The target is a surface-adhesin protein E-like domain-containing protein from Nitrospirota, possibly a single domain of it: MHAEWVAVEKNNELAGIMTVYVDPDTIRRKGNLVTMWQLIDFMTMQGGRSPSRFSSTKIQKEFDCAEERLRLLAFTNFWGNMGTGEPSGAYVEGGNWVAVEPDSINQALWEVACNKQ

The starting design is a 76-residue minibinder: MKGLSDAEFLQRVYSKFSKGESEEEARSLTKEELKRAIRLVKKVVKKMGPDPASVFHREILEALEKVLKEKEEEEQ

The site combines nonpolar strand residues, including target Met18, Val20, Phe42, Ile59 and Phe75, with helices and loops that offer backbone groups and charged side chains. Below, target residues are labelled as such, and all others are the binder's. All structures and binding outcomes here are predicted by a computational model, not measured.

## Mutant 1

The swap p.Asp51Arg is disfavored by the calculation. It reverses a loop charge, but neither this mutant nor the start docks convincingly, so contacts cannot explain the result. The start remains the baseline.

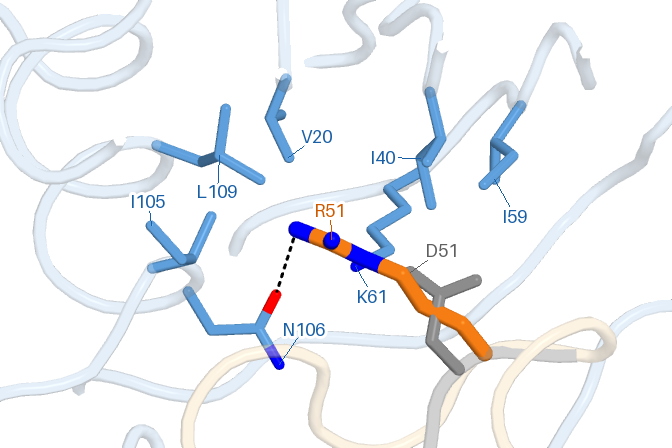
The p.Asp51Arg swap, old side chain gray and new orange, with target residues including Ile40, Ile59 and Lys61 in blue. Each close-up shows one of several predicted models, with close polar atoms joined by dashes; some don't hold up in repeat predictions, and the text doesn't count them.

## Mutant 2

With p.Lys43Arg + p.Phe56Met, predicted affinity is essentially unchanged. Helix 3 keeps its positive charge and helix 4 trades a ring for a flexible nonpolar chain, but the binder's placement stays uncertain. Neither swap is kept.

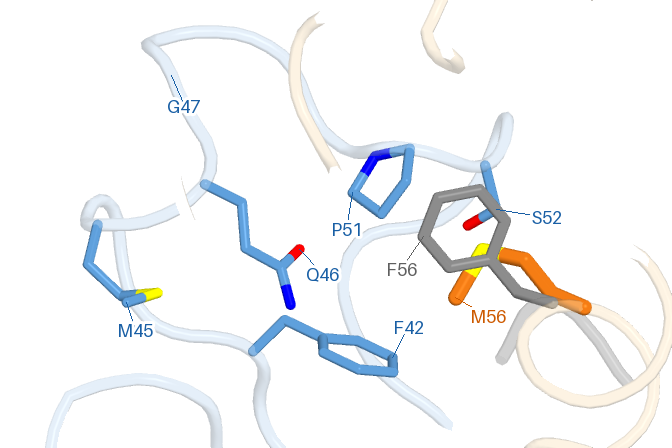
The p.Phe56Met swap with target Phe42, Met45 and Gln46.

## Mutant 3

The pair p.Lys47Trp + p.Phe56Gln scores about level with the baseline and is dropped. Trp47, in helix 3, lies against target Lys10, Leu14, Ser104 and Ile105, hydrogen-bonding to the last, backbone to backbone. Gln56 finds no lasting partner, so a gain at one position may mask a loss at the other.

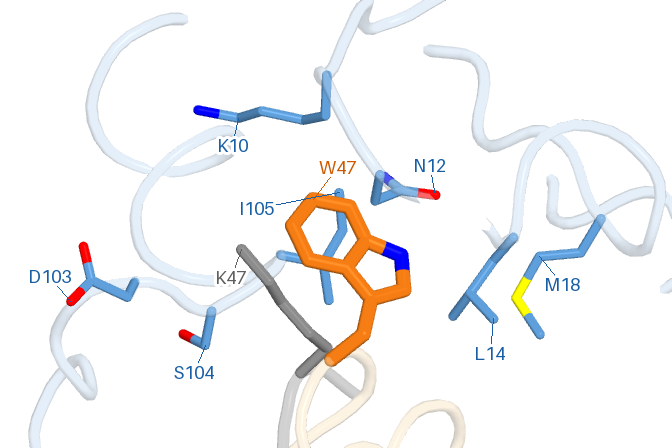
The p.Lys47Trp swap with target Lys10, Leu14 and Ile105.

## Mutant 4

With p.Phe56Tyr, predicted affinity rises sharply, making this the new baseline. The binder now has a defined placement, with Tyr56 resting against target Gln46 and Gly47. The only addition is a hydroxyl, which plausibly suits the polar groups of this loop while preserving a flat ring for packing.

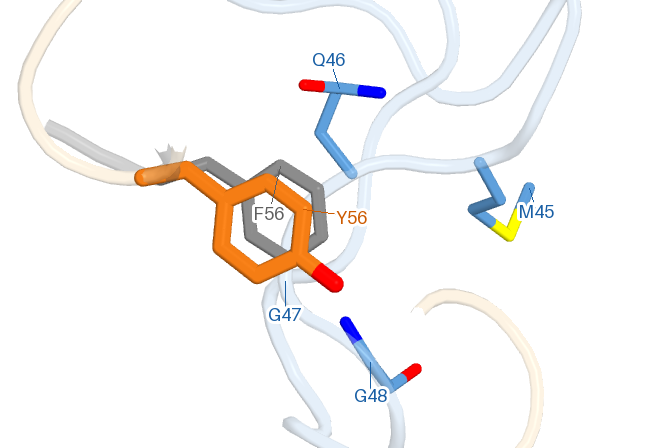
The p.Phe56Tyr swap with target residues Met45 to Gly48.

## Mutant 5

The combination p.Ala7Lys + p.Tyr14Phe + p.Glu21Asp is favored by the calculation and carried forward. In helix 1, Lys7 packs against target Ala15, which alanine only grazes, and Phe14 retains the contact with target Ile17. Loop residue 21 stays marginal.

Elsewhere, Gln11 hydrogen-bonds to the backbone of target Gly16 and Glu24 forms a salt bridge with target Arg49, although Tyr56 loses target Gln46. Helix 1 may sit better, but no single swap can be credited.

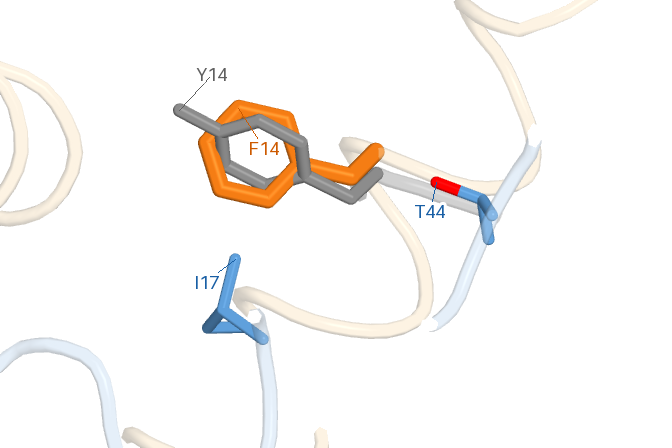
The p.Tyr14Phe swap with target Ile17 and Thr44.

## Mutant 6

Together, p.Ser18Arg + p.Gly20Asp + p.His57Arg score far below the baseline. Residue 18 loses its backbone hydrogen bond to target Arg53, and the Glu24 salt bridge disappears. In helix 4, Arg57 exchanges packing against target Met18 and Phe42 for a hydrogen bond to target Gln46. Replacing Gly20 may also strain its loop.

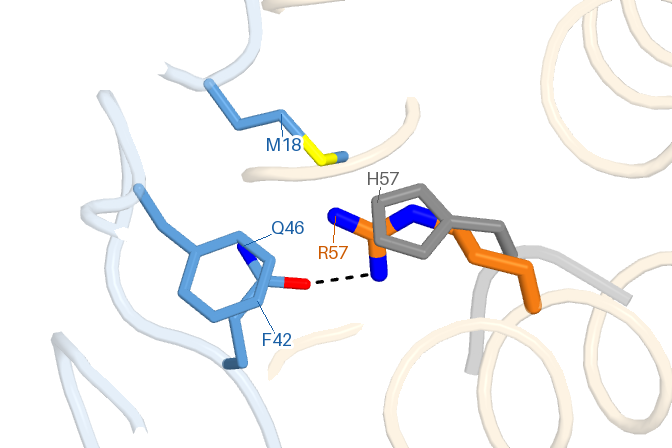
The p.His57Arg swap with target Met18, Phe42 and Gln46.

## Mutant 7

Alone, p.His57Gln leaves predicted affinity about the same and is not retained. Gln57 likewise gives up target Met18 and Phe42 to hydrogen-bond with target Gln46, which Tyr56 touches again. The gains appear to balance the lost packing.

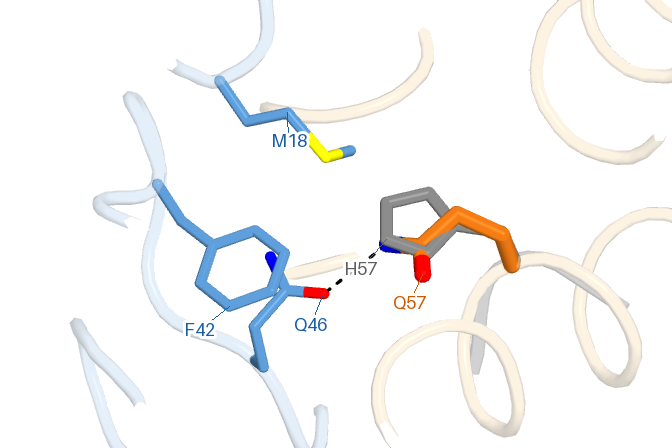
The p.His57Gln swap with target Met18, Phe42 and Gln46.

## Mutant 8

The pair p.Ser15Gln + p.Gly20Phe is computed to be unfavorable. Residue 15 still only brushes target Thr44, and Phe20 finds no steady partner. Meanwhile, Glu24 loses its bridge to target Arg49 and Met48 loses target Leu14, so the extra bulk seems to disturb contacts without supplying replacements.

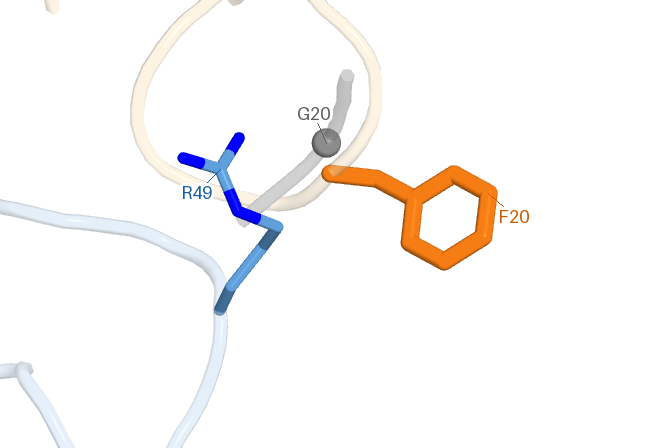
The p.Gly20Phe swap with target Arg49.

## Mutant 9

With p.Lys47His + p.His57Arg, the design scores above the baseline and replaces it. His47 surrenders lysine's salt bridge to target Glu9 but preserves hydrogen bonds to the backbone of target Asp103 and Ile105. It adds another to the backbone of target Lys10, plus packing against target Lys10 and Ile105. A compact ring able to both pack and hydrogen-bond seems suited to this mixed surface.

Nearby, Lys46 gains a salt bridge to target Glu101 and Met48 reaches target Val20. Arg57 only skims target Met18 and Phe42. The contacts point toward His47, though its effect is not isolated.

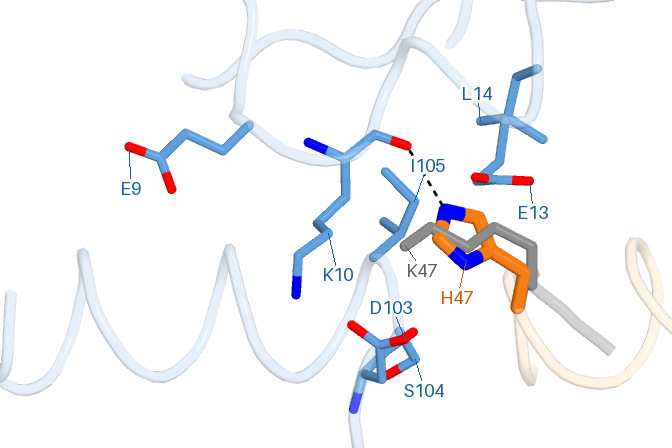
The p.Lys47His swap with target Glu9, Lys10, Asp103 and Ile105.

## Mutant 10

After p.Phe14Tyr + p.Pro52Lys + p.Arg57Gln, predicted affinity falls steeply. The baseline's loop residue Pro52 sits on target Thr57, Ile59 and Phe75; Lys52 keeps only the last and pairs with target Glu93. The binder shifts, and Tyr14 leaves target Ile17 for target Thr44 and Gln46. The new salt bridge apparently cannot make up for the disrupted fit.

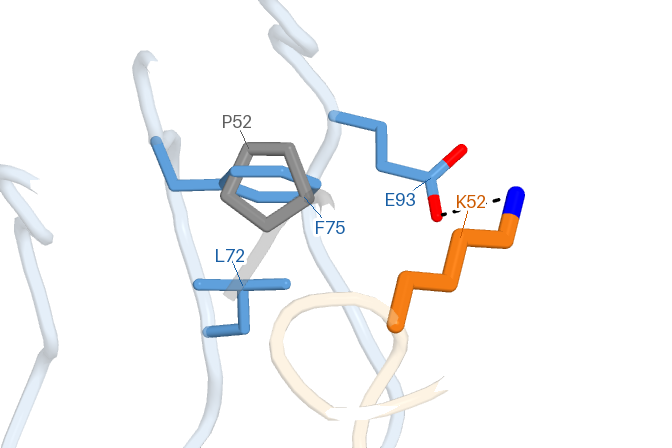
The p.Pro52Lys swap with target Leu72, Phe75 and Glu93, the old binder overlaid on the new pose.

## Mutant 11

The set p.Asp21Arg + p.Pro52Val + p.Arg57Leu is strongly disfavored by the calculation. Val52 meets target Ile59, Leu72 and Phe75, and Leu57 meets target Met18, but Arg21 has no stable partner and Lys46 loses target Glu101. Nonpolar contact alone seems insufficient; proline's constraint on the loop may matter too.

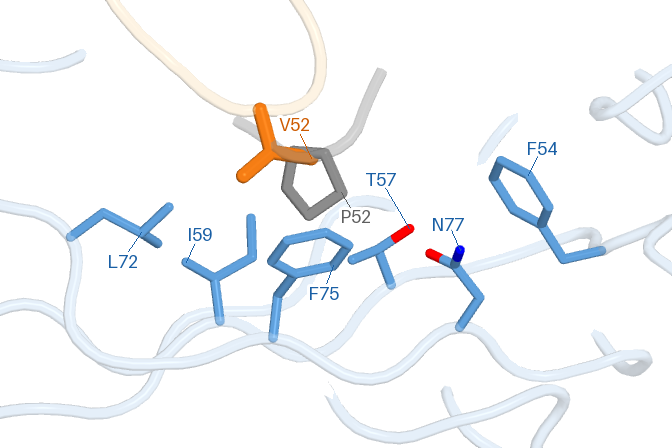
The p.Pro52Val swap with target Ile59, Leu72 and Phe75.

## Mutant 12

Combining p.Phe14Tyr + p.Arg57Ser lowers predicted affinity. Tyr14 keeps target Ile17, while the short Ser57 falls out of contact. Asp51 gains a salt bridge to target Lys61, perhaps outweighed by Lys46 losing target Glu101 and His47 losing its hydrogen bond to target Lys10.

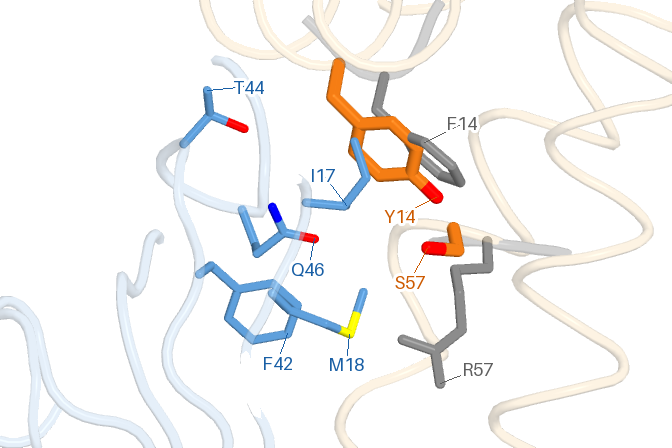
The p.Phe14Tyr + p.Arg57Ser swaps with target Ile17, Met18 and Phe42.

## Mutant 13

The single swap p.Leu10Ile scores far below the baseline. Both isomers touch target Ile17, so that contact does not explain the drop. Branching nearer the backbone may disturb helix 1, with effects further away: Met48 loses target Leu14 and Val20, and His47 loses its bond to target Lys10.

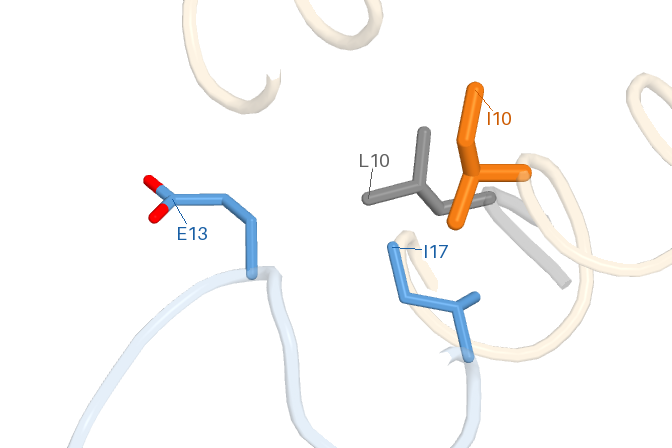
The p.Leu10Ile swap with target Glu13 and Ile17.

## Mutant 14

Introducing p.Gly49Gln + p.Ala53Ile + p.Arg57Glu is computed to be highly unfavorable. Ala53, in helix 4, fits against target Phe42, Gln46 and Phe54, whereas Ile53 lands on target Ile59, Leu72 and Phe75. The binder moves, and helix 1 loses contacts with target Ala15, Gly16 and Ile17. Isoleucine may be too large for alanine's niche, though the other swaps could contribute.

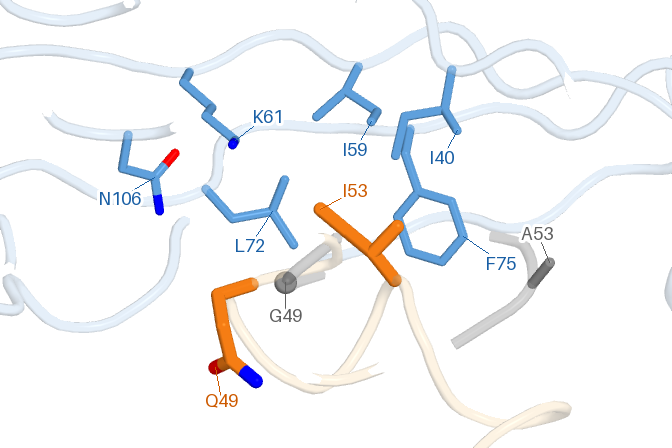
The p.Gly49Gln + p.Ala53Ile swaps with target Ile59, Lys61 and Phe75, the old binder overlaid on the new pose.

## Mutant 15

With p.Met48Gln + p.Pro52Ser + p.Arg57Phe, predicted affinity falls sharply. The binder can no longer be placed reliably. In the baseline, Met48 nestles among target Leu14, Met18, Val20 and Ile105, and Pro52 also covers largely nonpolar surface. Making both polar probably removes much of the hydrophobic anchoring.

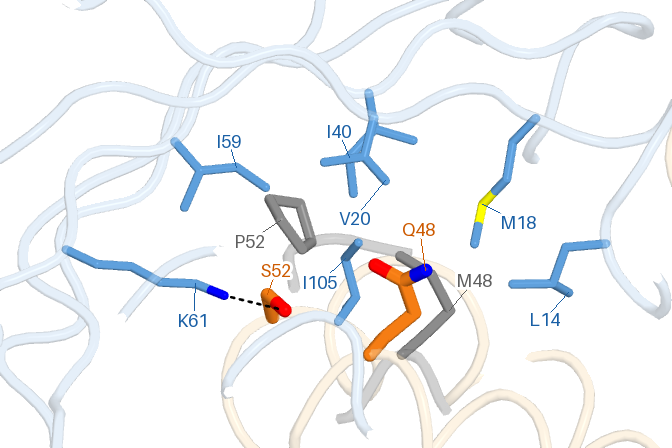
The p.Met48Gln + p.Pro52Ser swaps with target Leu14, Val20 and Ile59.

## Mutant 16

The pair p.Phe14Leu + p.Gly49Thr is heavily disfavored by the calculation. Leu14 still reaches target Ile17, and Thr49 gains a backbone hydrogen bond to target Asn106. However, Lys46 loses its salt bridge and His47 parts from target Lys10. The adjoining loop may depend on glycine's backbone freedom.

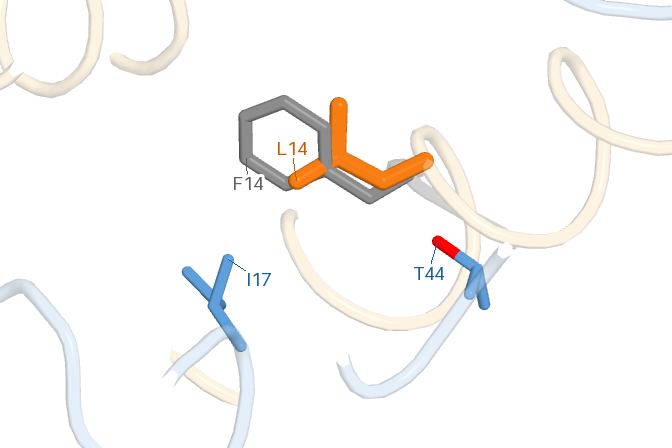
The p.Phe14Leu swap with target Ile17 and Thr44.

## Mutant 17

A design carrying p.Gln11Glu + p.Ala53Gly scores below the baseline. Glu11 loses glutamine's contact with target Gly16. Gly53 relinquishes target Phe42 and Gln46 and scarcely reaches target Phe54, suggesting that alanine's methyl fills useful space. Glycine may also loosen helix 4.

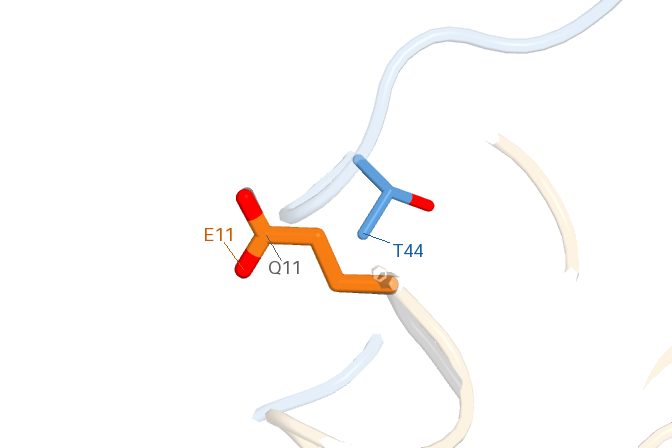
The p.Gln11Glu swap with target Thr44, the old binder overlaid on the new pose.

## Mutant 18

For p.Ser18Leu + p.Asp21Glu, the fall in predicted affinity is large. Both positions have only glancing contacts in the baseline, which explain little. The cost may be indirect, since helix 1 rearranges its contacts and Lys46 loses its bridge to target Glu101.

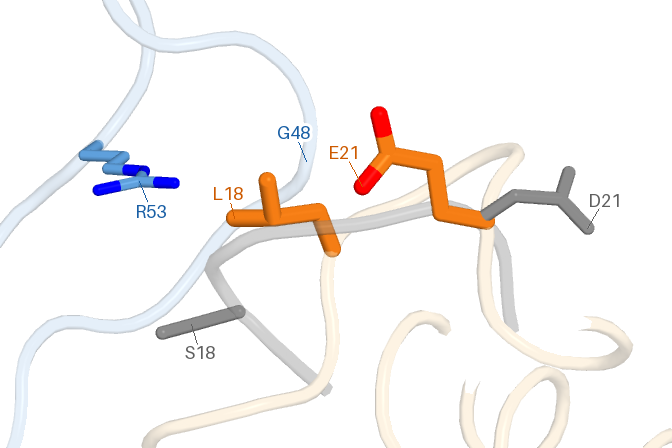
The p.Ser18Leu + p.Asp21Glu swaps with target Gly48 and Arg53, the old binder overlaid on the new pose.

## Mutant 19

The combination p.His47Arg + p.Met48Phe + p.Tyr56Ile is computed to be very unfavorable. No dependable docking remains. It replaces histidine's compact polar ring, methionine's pliable chain and the tyrosine that lies against target Gln46, Gly47 and Phe54. Any of these changes in shape could spoil the fit.

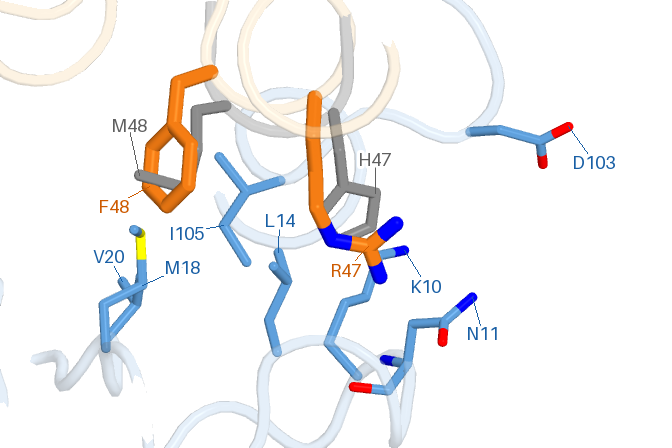
The p.His47Arg + p.Met48Phe swaps with target Lys10, Leu14 and Ile105.

## The resulting design

The best design overall is mutant 9, which scores far above the start and has a confidently predicted interface. It carries p.Ala7Lys + p.Tyr14Phe + p.Glu21Asp + p.Lys47His + p.Phe56Tyr + p.His57Arg.

Its sequence is: MKGLSDKEFLQRVFSKFSKGDSEEEARSLTKEELKRAIRLVKKVVKHMGPDPASVYRREILEALEKVLKEKEEEEQ

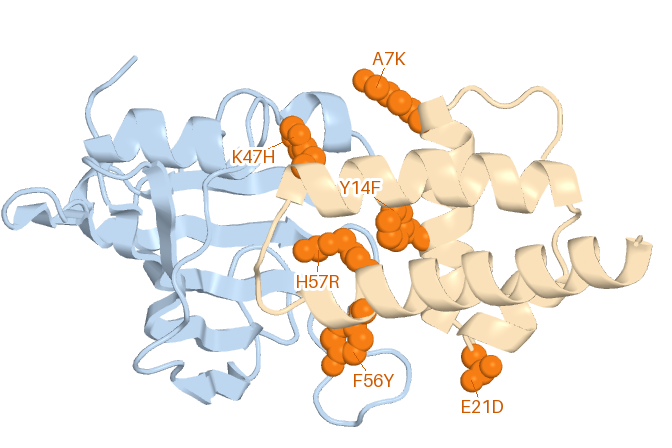
The final complex, target pale blue and binder pale orange, with side chains that differ from the start as orange spheres.

## What the target wants

The predictions favor an interface centered on binder residues 46 to 56. Tyr56, against the loop at target Gln46 and Gly47, has the clearest support, because its gain arises from a lone swap. The other preferences here are inferred from combined swaps: a positive Lys46 facing target Glu101, His47 bonding to target backbone, and a flexible, nonpolar Met48. Gly49, Pro52 and Ala53 seem to supply the compact shape that fits the target's strands.

In helix 1, the calculations favor Leu10 and Phe14 against target Ile17, with Lys7 and Gln11 alongside. Position 57 appears more tolerant, accepting histidine, glutamine or arginine in some settings. The predictions argue against isoleucine at 10 and, less directly, against polar replacements at 48 and 52 or added bulk at 18, 20, 49 and 53.